The target is an HTH luxR-type domain-containing protein from Odoribacteraceae.

Target sequence: MPDELILFEKMQQGDTSALEYFFREYTDVLYYRAFGFVKDSSVSEDIVQEVFIRFWQLRKNLKITDSVVGYLCKAVDHRCQNYLEHLKVKHHYEESQRWEIMEEEVSEDEEELNIMRERLNVFVDSLPEKCREIFILACIEGLKYKEVGERLDVSVNTVKTQLKSAYSKLRAEFNEKDLEIIALLIFLGYM

Starting minibinder sequence: PTKKERKIAEVRERLMHALRILFLIENPGVDPDEVTQEQINRNAAKHPEYLEREIQKVREEPQ

Predicted starting complex, target first:
Amino acid sequence: MPDELILFEKMQQGDTSALEYFFREYTDVLYYRAFGFVKDSSVSEDIVQEVFIRFWQLRKNLKITDSVVGYLCKAVDHRCQNYLEHLKVKHHYEESQRWEIMEEEVSEDEEELNIMRERLNVFVDSLPEKCREIFILACIEGLKYKEVGERLDVSVNTVKTQLKSAYSKLRAEFNEKDLEIIALLIFLGYM
Amino acid sequence: PTKKERKIAEVRERLMHALRILFLIENPGVDPDEVTQEQINRNAAKHPEYLEREIQKVREEPQ
Repeated sequence: MPDELILFEKMQQGDTSALEYFFREYTDVLYYRAFGFVKDSSVSEDIVQEVFIRFWQLRKNLKITDSVVGYLCKAVDHRCQNYLEHLKVKHHYEESQRWEIMEEEVSEDEEELNIMRERLNVFVDSLPEKCREIFILACIEGLKYKEVGERLDVSVNTVKTQLKSAYSKLRAEFNEKDLEIIALLIFLGYM
Repeated sequence: PTKKERKIAEVRERLMHALRILFLIENPGVDPDEVTQEQINRNAAKHPEYLEREIQKVREEPQ
């Protein structure tokens, strides 16, 4: 393990073999750590995936001086806590000020994602029921339009029409930078 | 393909899905069935460098 900081430096320069090494070495440890928090196999896998995607994306700006696994574990912990607090936020909407104080331990990038996640959830909840169901399946879960139509017993043309409506409402409520962050949330499988 | 290679491919596929959604949101006159990879990539290039780098990784890396 003494060469992990050197390997991390290679990853910062774009070496995907270095990312593959960290993925191979630490996926199981990170999975069981996440599972200890969230008690859900699928969510745990998604959190570990998010951690590695974010690790790669931010690699050039990360400063890891002592422990790569320590950084990854902290990243897992933060995402698990955000997941659990997201489940609670609908109960504790009036306590948003308290959540801002607690988030001083989160990087500014993660704070921006958390704020947008909450806005996106409010938007999704505001959609008419059929539109919401179609948006979740097609955009969040990534099902093909035919599969969405089969599951909801509607035509592919209905799926397309409802998605057009959802996209129009997204354009009306979110600016270009917000839409980029929404795409990132979809990519991360947050919702 | 190894378990890791399947995971990397899944990540790339999720990225392309997200970028397709971004394109469809920003281009309301386009038929979803007629969207090309080139259109998705061009639209993504209008956004911050980080997204552009993720697109390049999907296109270029043998695994």

All structures and effects described here come from computation, not experiment.

Q: The template, the best design so far, is initially the starting binder. Its A18, in helix 1, rests against target I186 and F187. Is it correct to say that A18→I is predicted to outperform the template?

A: Incorrect; it underperforms by a wide margin. No reliable placement emerges for this mutant. Alanine probably fits a tight space that cannot take a larger, branched side chain.

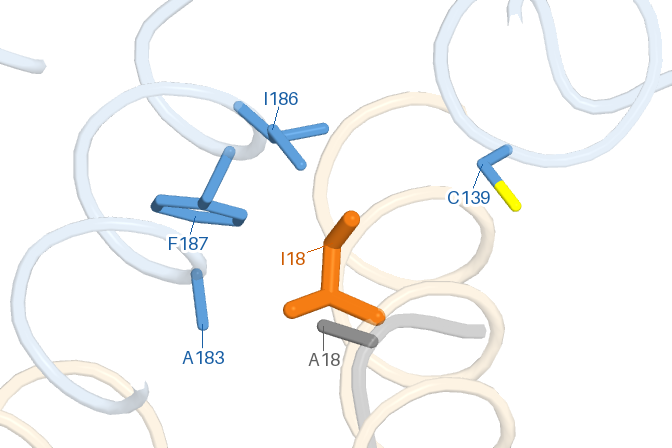
A18→I with target C139, A183, I186 and F187, the old side chain in gray, the new in orange and target residues in blue. Each close-up shows one of several predicted models, with close polar atoms joined by dashes; the discussion ignores those that don't recur across predictions.

Q: Binder I21, one helical turn along, lies against target C139 and I186. Is the modelled interaction likely to be reinforced by I21→F?

A: No, likely undermined. The ring keeps both partners and adds target F135, Y167, L170, I182 and A183, but the binder shifts and its A18 leaves I186. The extra bulk may cost more in fit than the added contacts repay.

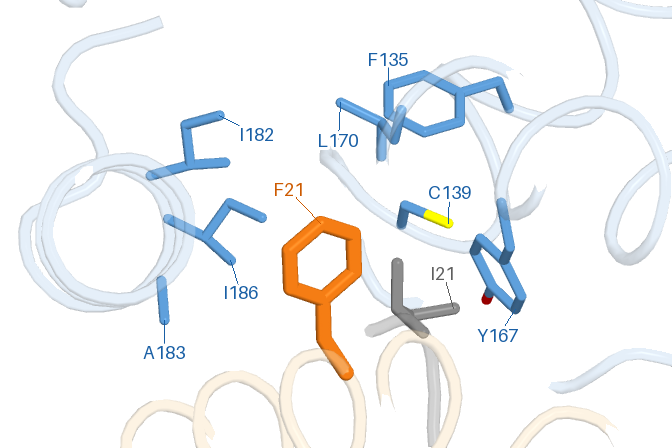
I21→F amid target F135, C139, Y167 and I186.

Q: Binder L51, in helix 2, has no consistent target partner. Is it true that L51→M would leave predicted binding unaffected?

A: Yes, essentially unaffected. The binder shifts and methionine only grazes target E180, so exchanging these hydrophobic side chains seems to bury little new surface.

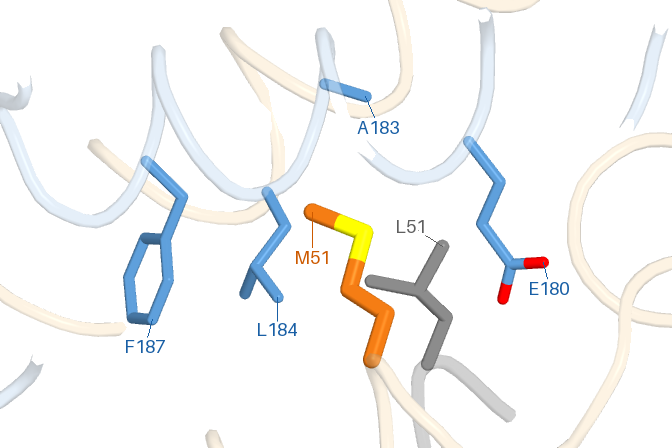
L51→M with target E180, A183, L184 and F187.

Q: Binder E26, in helix 1, sits near the equally negative target E176. Is E26→Q expected to outperform the template?

A: No; performance is on par. Glutamine removes the like-charge pairing but only brushes E176 as the binder shifts. Any repulsion was probably mild, perhaps screened by water.

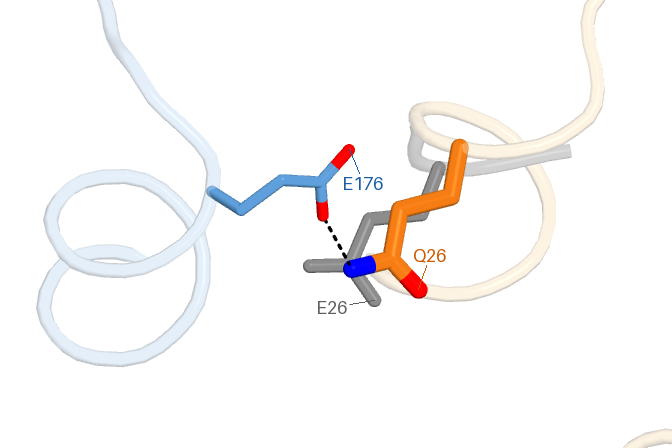
E26→Q beside target E176.

Q: Binder R20, in helix 1, skims target Y145. Is R20→K likely to reinforce the predicted interaction?

A: No, likely left as is. Lysine finds no regular partner, while binder I21 gains target Y167 and binder H47 loses target E176. Another long, positive side chain appears to be an adequate substitute.

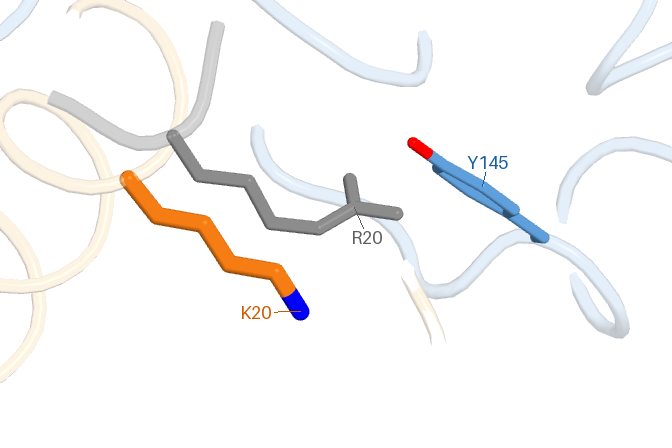
R20→K near target Y145.

Q: Binder R53, in helix 2, holds no lasting target contact. Would R53→W leave computed binding unaffected?

A: Yes, essentially. Tryptophan just reaches target D109, and the repositioned binder loses the packing of its I21 on target I186 and the salt bridge from its D31 to target K160. The large ring apparently finds no pocket to fill.

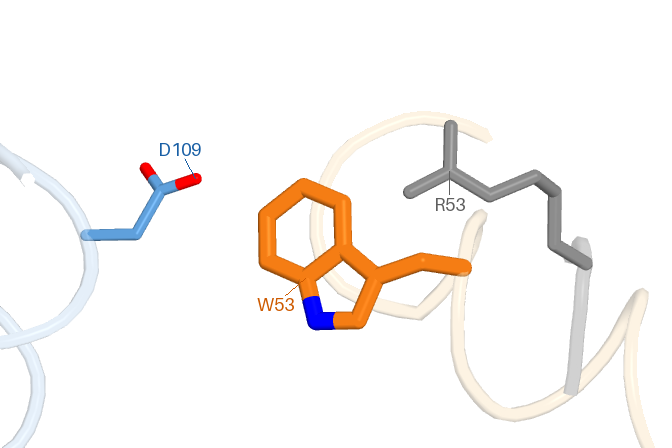
R53→W near target D109.

Q: Binder P48, in helix 2, lightly touches target E180. Is it correct that P48→Y outperforms the template in predicted binding?

A: Incorrect; the two are on par. The binder adopts a different placement, yet tyrosine has no consistent partner. Replacing proline with an aromatic residue does not seem useful in itself.

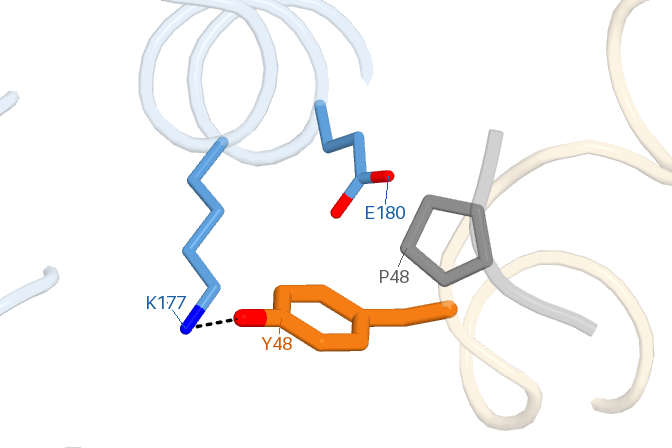
P48→Y with target K177 and E180.

Q: Binder K57, late in helix 2, makes no regular target contact. Is the modelled interaction likely to be reinforced by K57→Y?

A: No, likely unchanged. The binder moves, but tyrosine is no more engaged than lysine, which probably explains the tie.

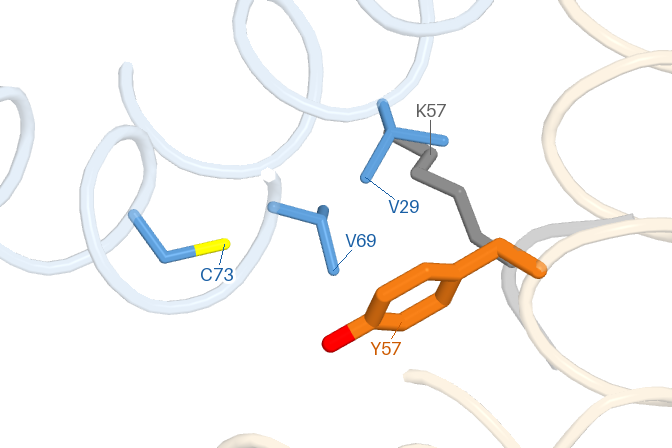
K57→Y with target V29, V69 and C73.

Q: Binder H47, in helix 2, leans on target E176 and E180. Is it true that H47→Y would leave predicted binding unaffected?

A: No, it would rise, and this mutant becomes the template. Tyrosine hydrogen-bonds to the backbone of target E180 and packs against L184. As the binder resettles, its K46 forms a salt bridge with E180 and its E54 meets target F187. The longer ring and its hydroxyl plausibly anchor helix 2 by serving a polar group and a hydrophobic one together.

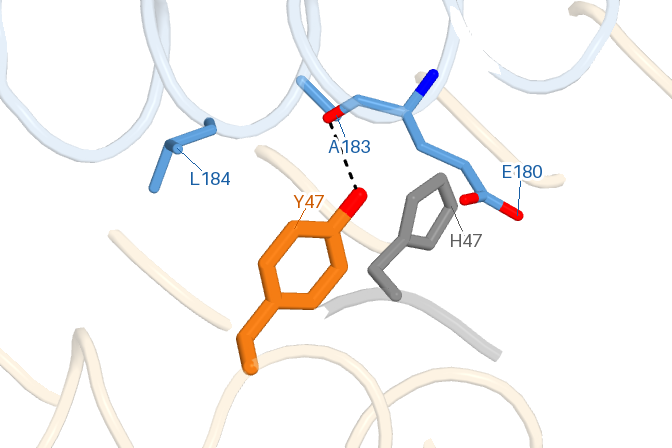
H47→Y with target E180, A183 and L184.

Q: Binder E61, in the C-terminal tail, grazes target Y32. Is E61→V predicted to outperform the new template?

A: No; it underperforms. Valine has no stable partner. Binder K7, Y47 and K57 pick up target D28, E176 and K39, respectively, but the K46 salt bridge and Y47 hydrogen bond to target E180 disappear. Those losses may outweigh the gains, though how the tail causes them is unclear.

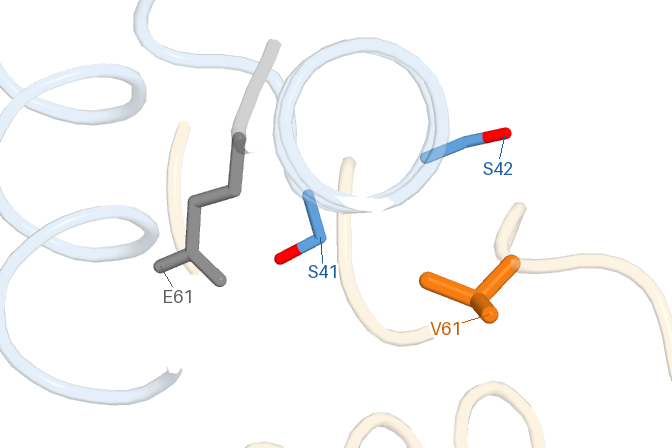
E61→V with target S41 and S42.

Q: Binder R20 still only skims target Y145. Is R20→D likely to reinforce the computed interaction?

A: No, likely undermined severely. Aspartate engages nothing consistently, and the binder shifts, its Y47 losing both the hydrogen bond to target E180 and the packing on L184. Since lysine was tolerated earlier, positive charge or a long, helix-friendly side chain may matter here.

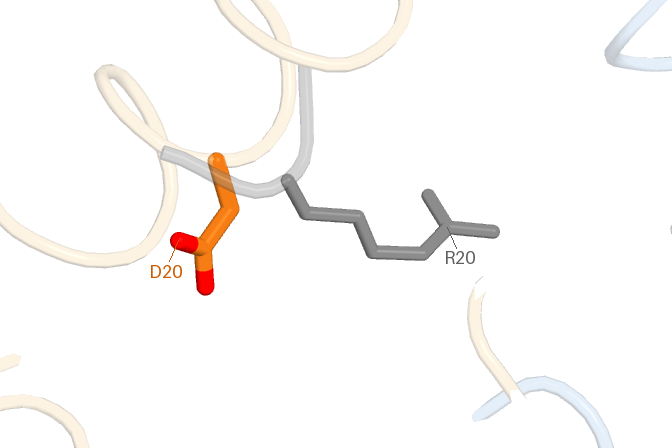
Close-up of R20→D.

Q: In this template, binder L51 brushes target F187. Would L51→F leave predicted binding unaffected?

A: Yes, essentially unaffected. The binder shifts, and phenylalanine makes the same glancing contact. As with methionine, the side chain seems too peripheral for its shape to count.

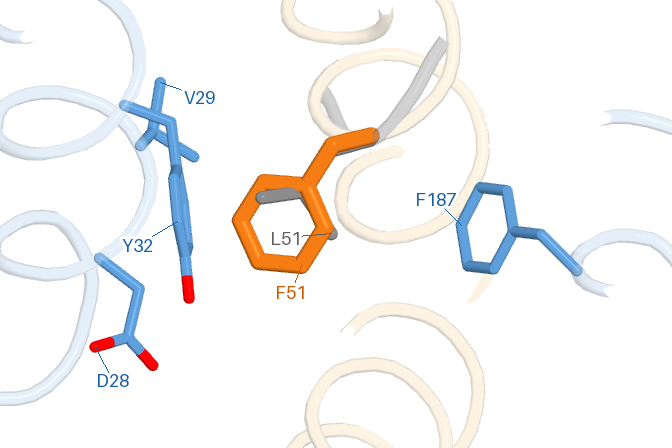
L51→F with target D28, V29, Y32 and F187.

Q: Binder V58, late in helix 2, lacks a regular target partner. Is it correct to expect V58→T to outperform the template?

A: Incorrect; it is predicted to underperform. Threonine is also unengaged, but the binder moves, and its K46 salt bridge and Y47 hydrogen bond to target E180 are lost. A hydroxyl in place of a methyl may disturb the binder's own packing, though the contacts do not establish this.

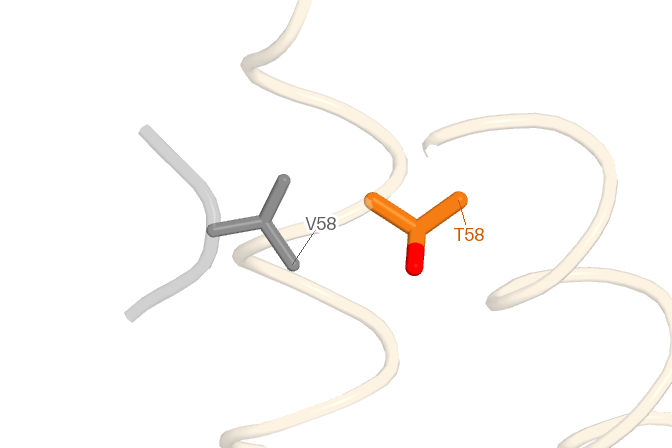
Close-up of V58→T.

Q: Binder L24, in helix 1, rests on target Y167. Is the modelled interaction likely to be reinforced by L24→F?

A: No, likely much weakened. Phenylalanine still meets Y167, but target R171 loses its hydrogen bond to the backbone of binder I25 and its packing with binder P28. Binder K46 also stops packing on target E180. The bulky ring probably levers the end of helix 1 out of position.

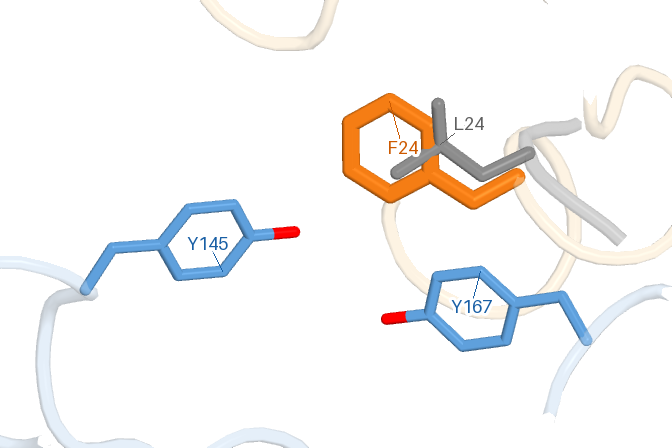
L24→F with target Y145 and Y167.

Q: Binder E61 still makes its faint contact with target Y32. Is it true that E61→N would leave predicted binding unaffected?

A: No, it would drop sharply. Asparagine has no lasting partner, and the shifted binder loses the same links to target E180 as with valine. Both edits remove a negative charge, which may help position helix 2, but direct contacts do not explain the effect.

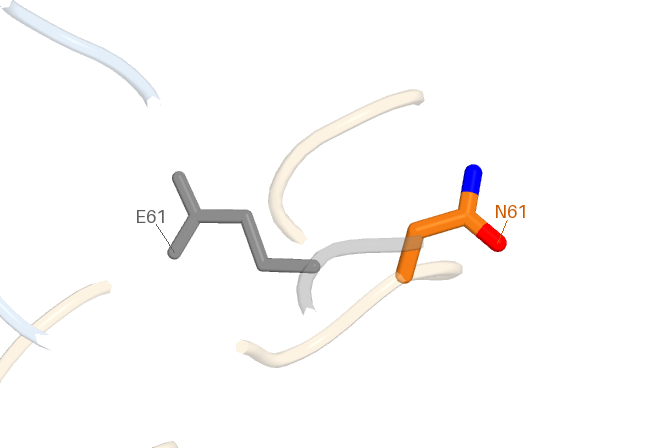
Close-up of E61→N.

Q: Binder P48, next to Y47, now has no consistent target contact. Is P48→D predicted to outperform the template?

A: Yes, by a wide margin, and it becomes the template, carrying Y47 forward. Aspartate has no regular partner either, and the contact gained is between binder K57 and target V89, which hardly explains so large a change. Tyrosine here brought no benefit on the earlier template, so aspartate's charge or its influence on the helix may matter more than simply removing proline.

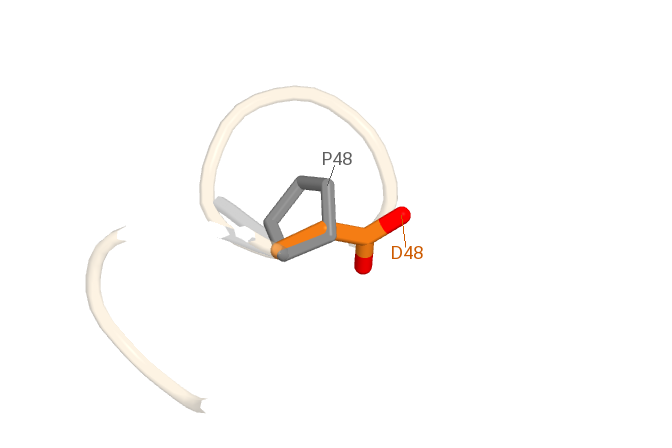
Close-up of P48→D.

Q: Binder K57 now lies against target V89. Is K57→Y likely to reinforce the predicted interaction on this template?

A: No, likely left as is. Tyrosine keeps the V89 contact, suggesting that its ring and lysine's hydrocarbon stem cover this spot about equally well.

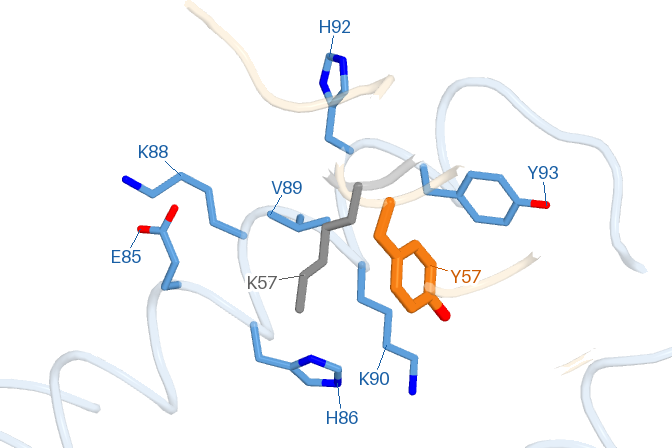
K57→Y with target H86, V89, H92 and Y93.

Q: Binder L24 continues to rest on target Y167. Would L24→I leave computed binding unaffected?

A: Yes, essentially unaffected. Isoleucine retains Y167, while binder I25 trades packing on target L170 for R171. Unlike phenylalanine, it matches leucine in size, which is probably what this site requires.

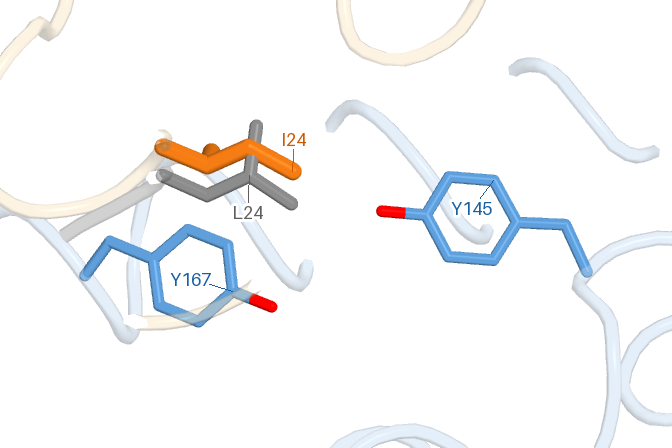
L24→I with target Y145 and Y167.

The best design overall combines H47→Y and P48→D. Its interface is modelled with confidence, and it is predicted to bind far better than the start.

Final sequence: PTKKERKIAEVRERLMHALRILFLIENPGVDPDEVTQEQINRNAAKYDEYLEREIQKVREEPQ

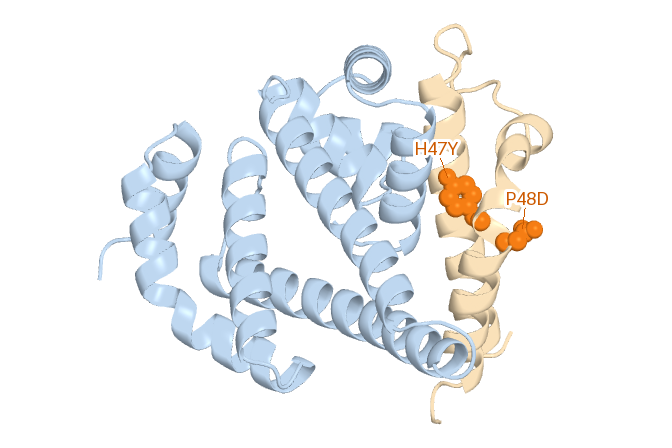
The whole final complex, with the target pale blue, the binder pale orange and the side chains changed from the start as orange spheres.

The predictions favor a closely fitted hydrophobic face on binder helix 1. V11, L15, A18, I21, L22, L24 and I25 cover a target surface that includes C139, Y167, L170, L179, A183, I186 and F187. Position 18 is best kept small, and 21 and 24 medium-sized and aliphatic. Around them, binder R14 hydrogen-bonds to the backbone of target F187 and binder H17 to that of A138 and C139, while binder D33 pairs with target K160, though no edit tests these links.

On helix 2, the predictions favor tyrosine at 47 to engage target E180 and L184, lysine at 46 for the salt bridge to E180, and aspartate at 48. Binder positions 26, 51, 53 and 57 tolerate the edits tried without gaining from them. The changes to avoid are extra bulk at 18, 21 or 24, aspartate in place of the positive residue at 20, and casual replacement of V58 or E61, which appear to matter despite having little direct contact with the target.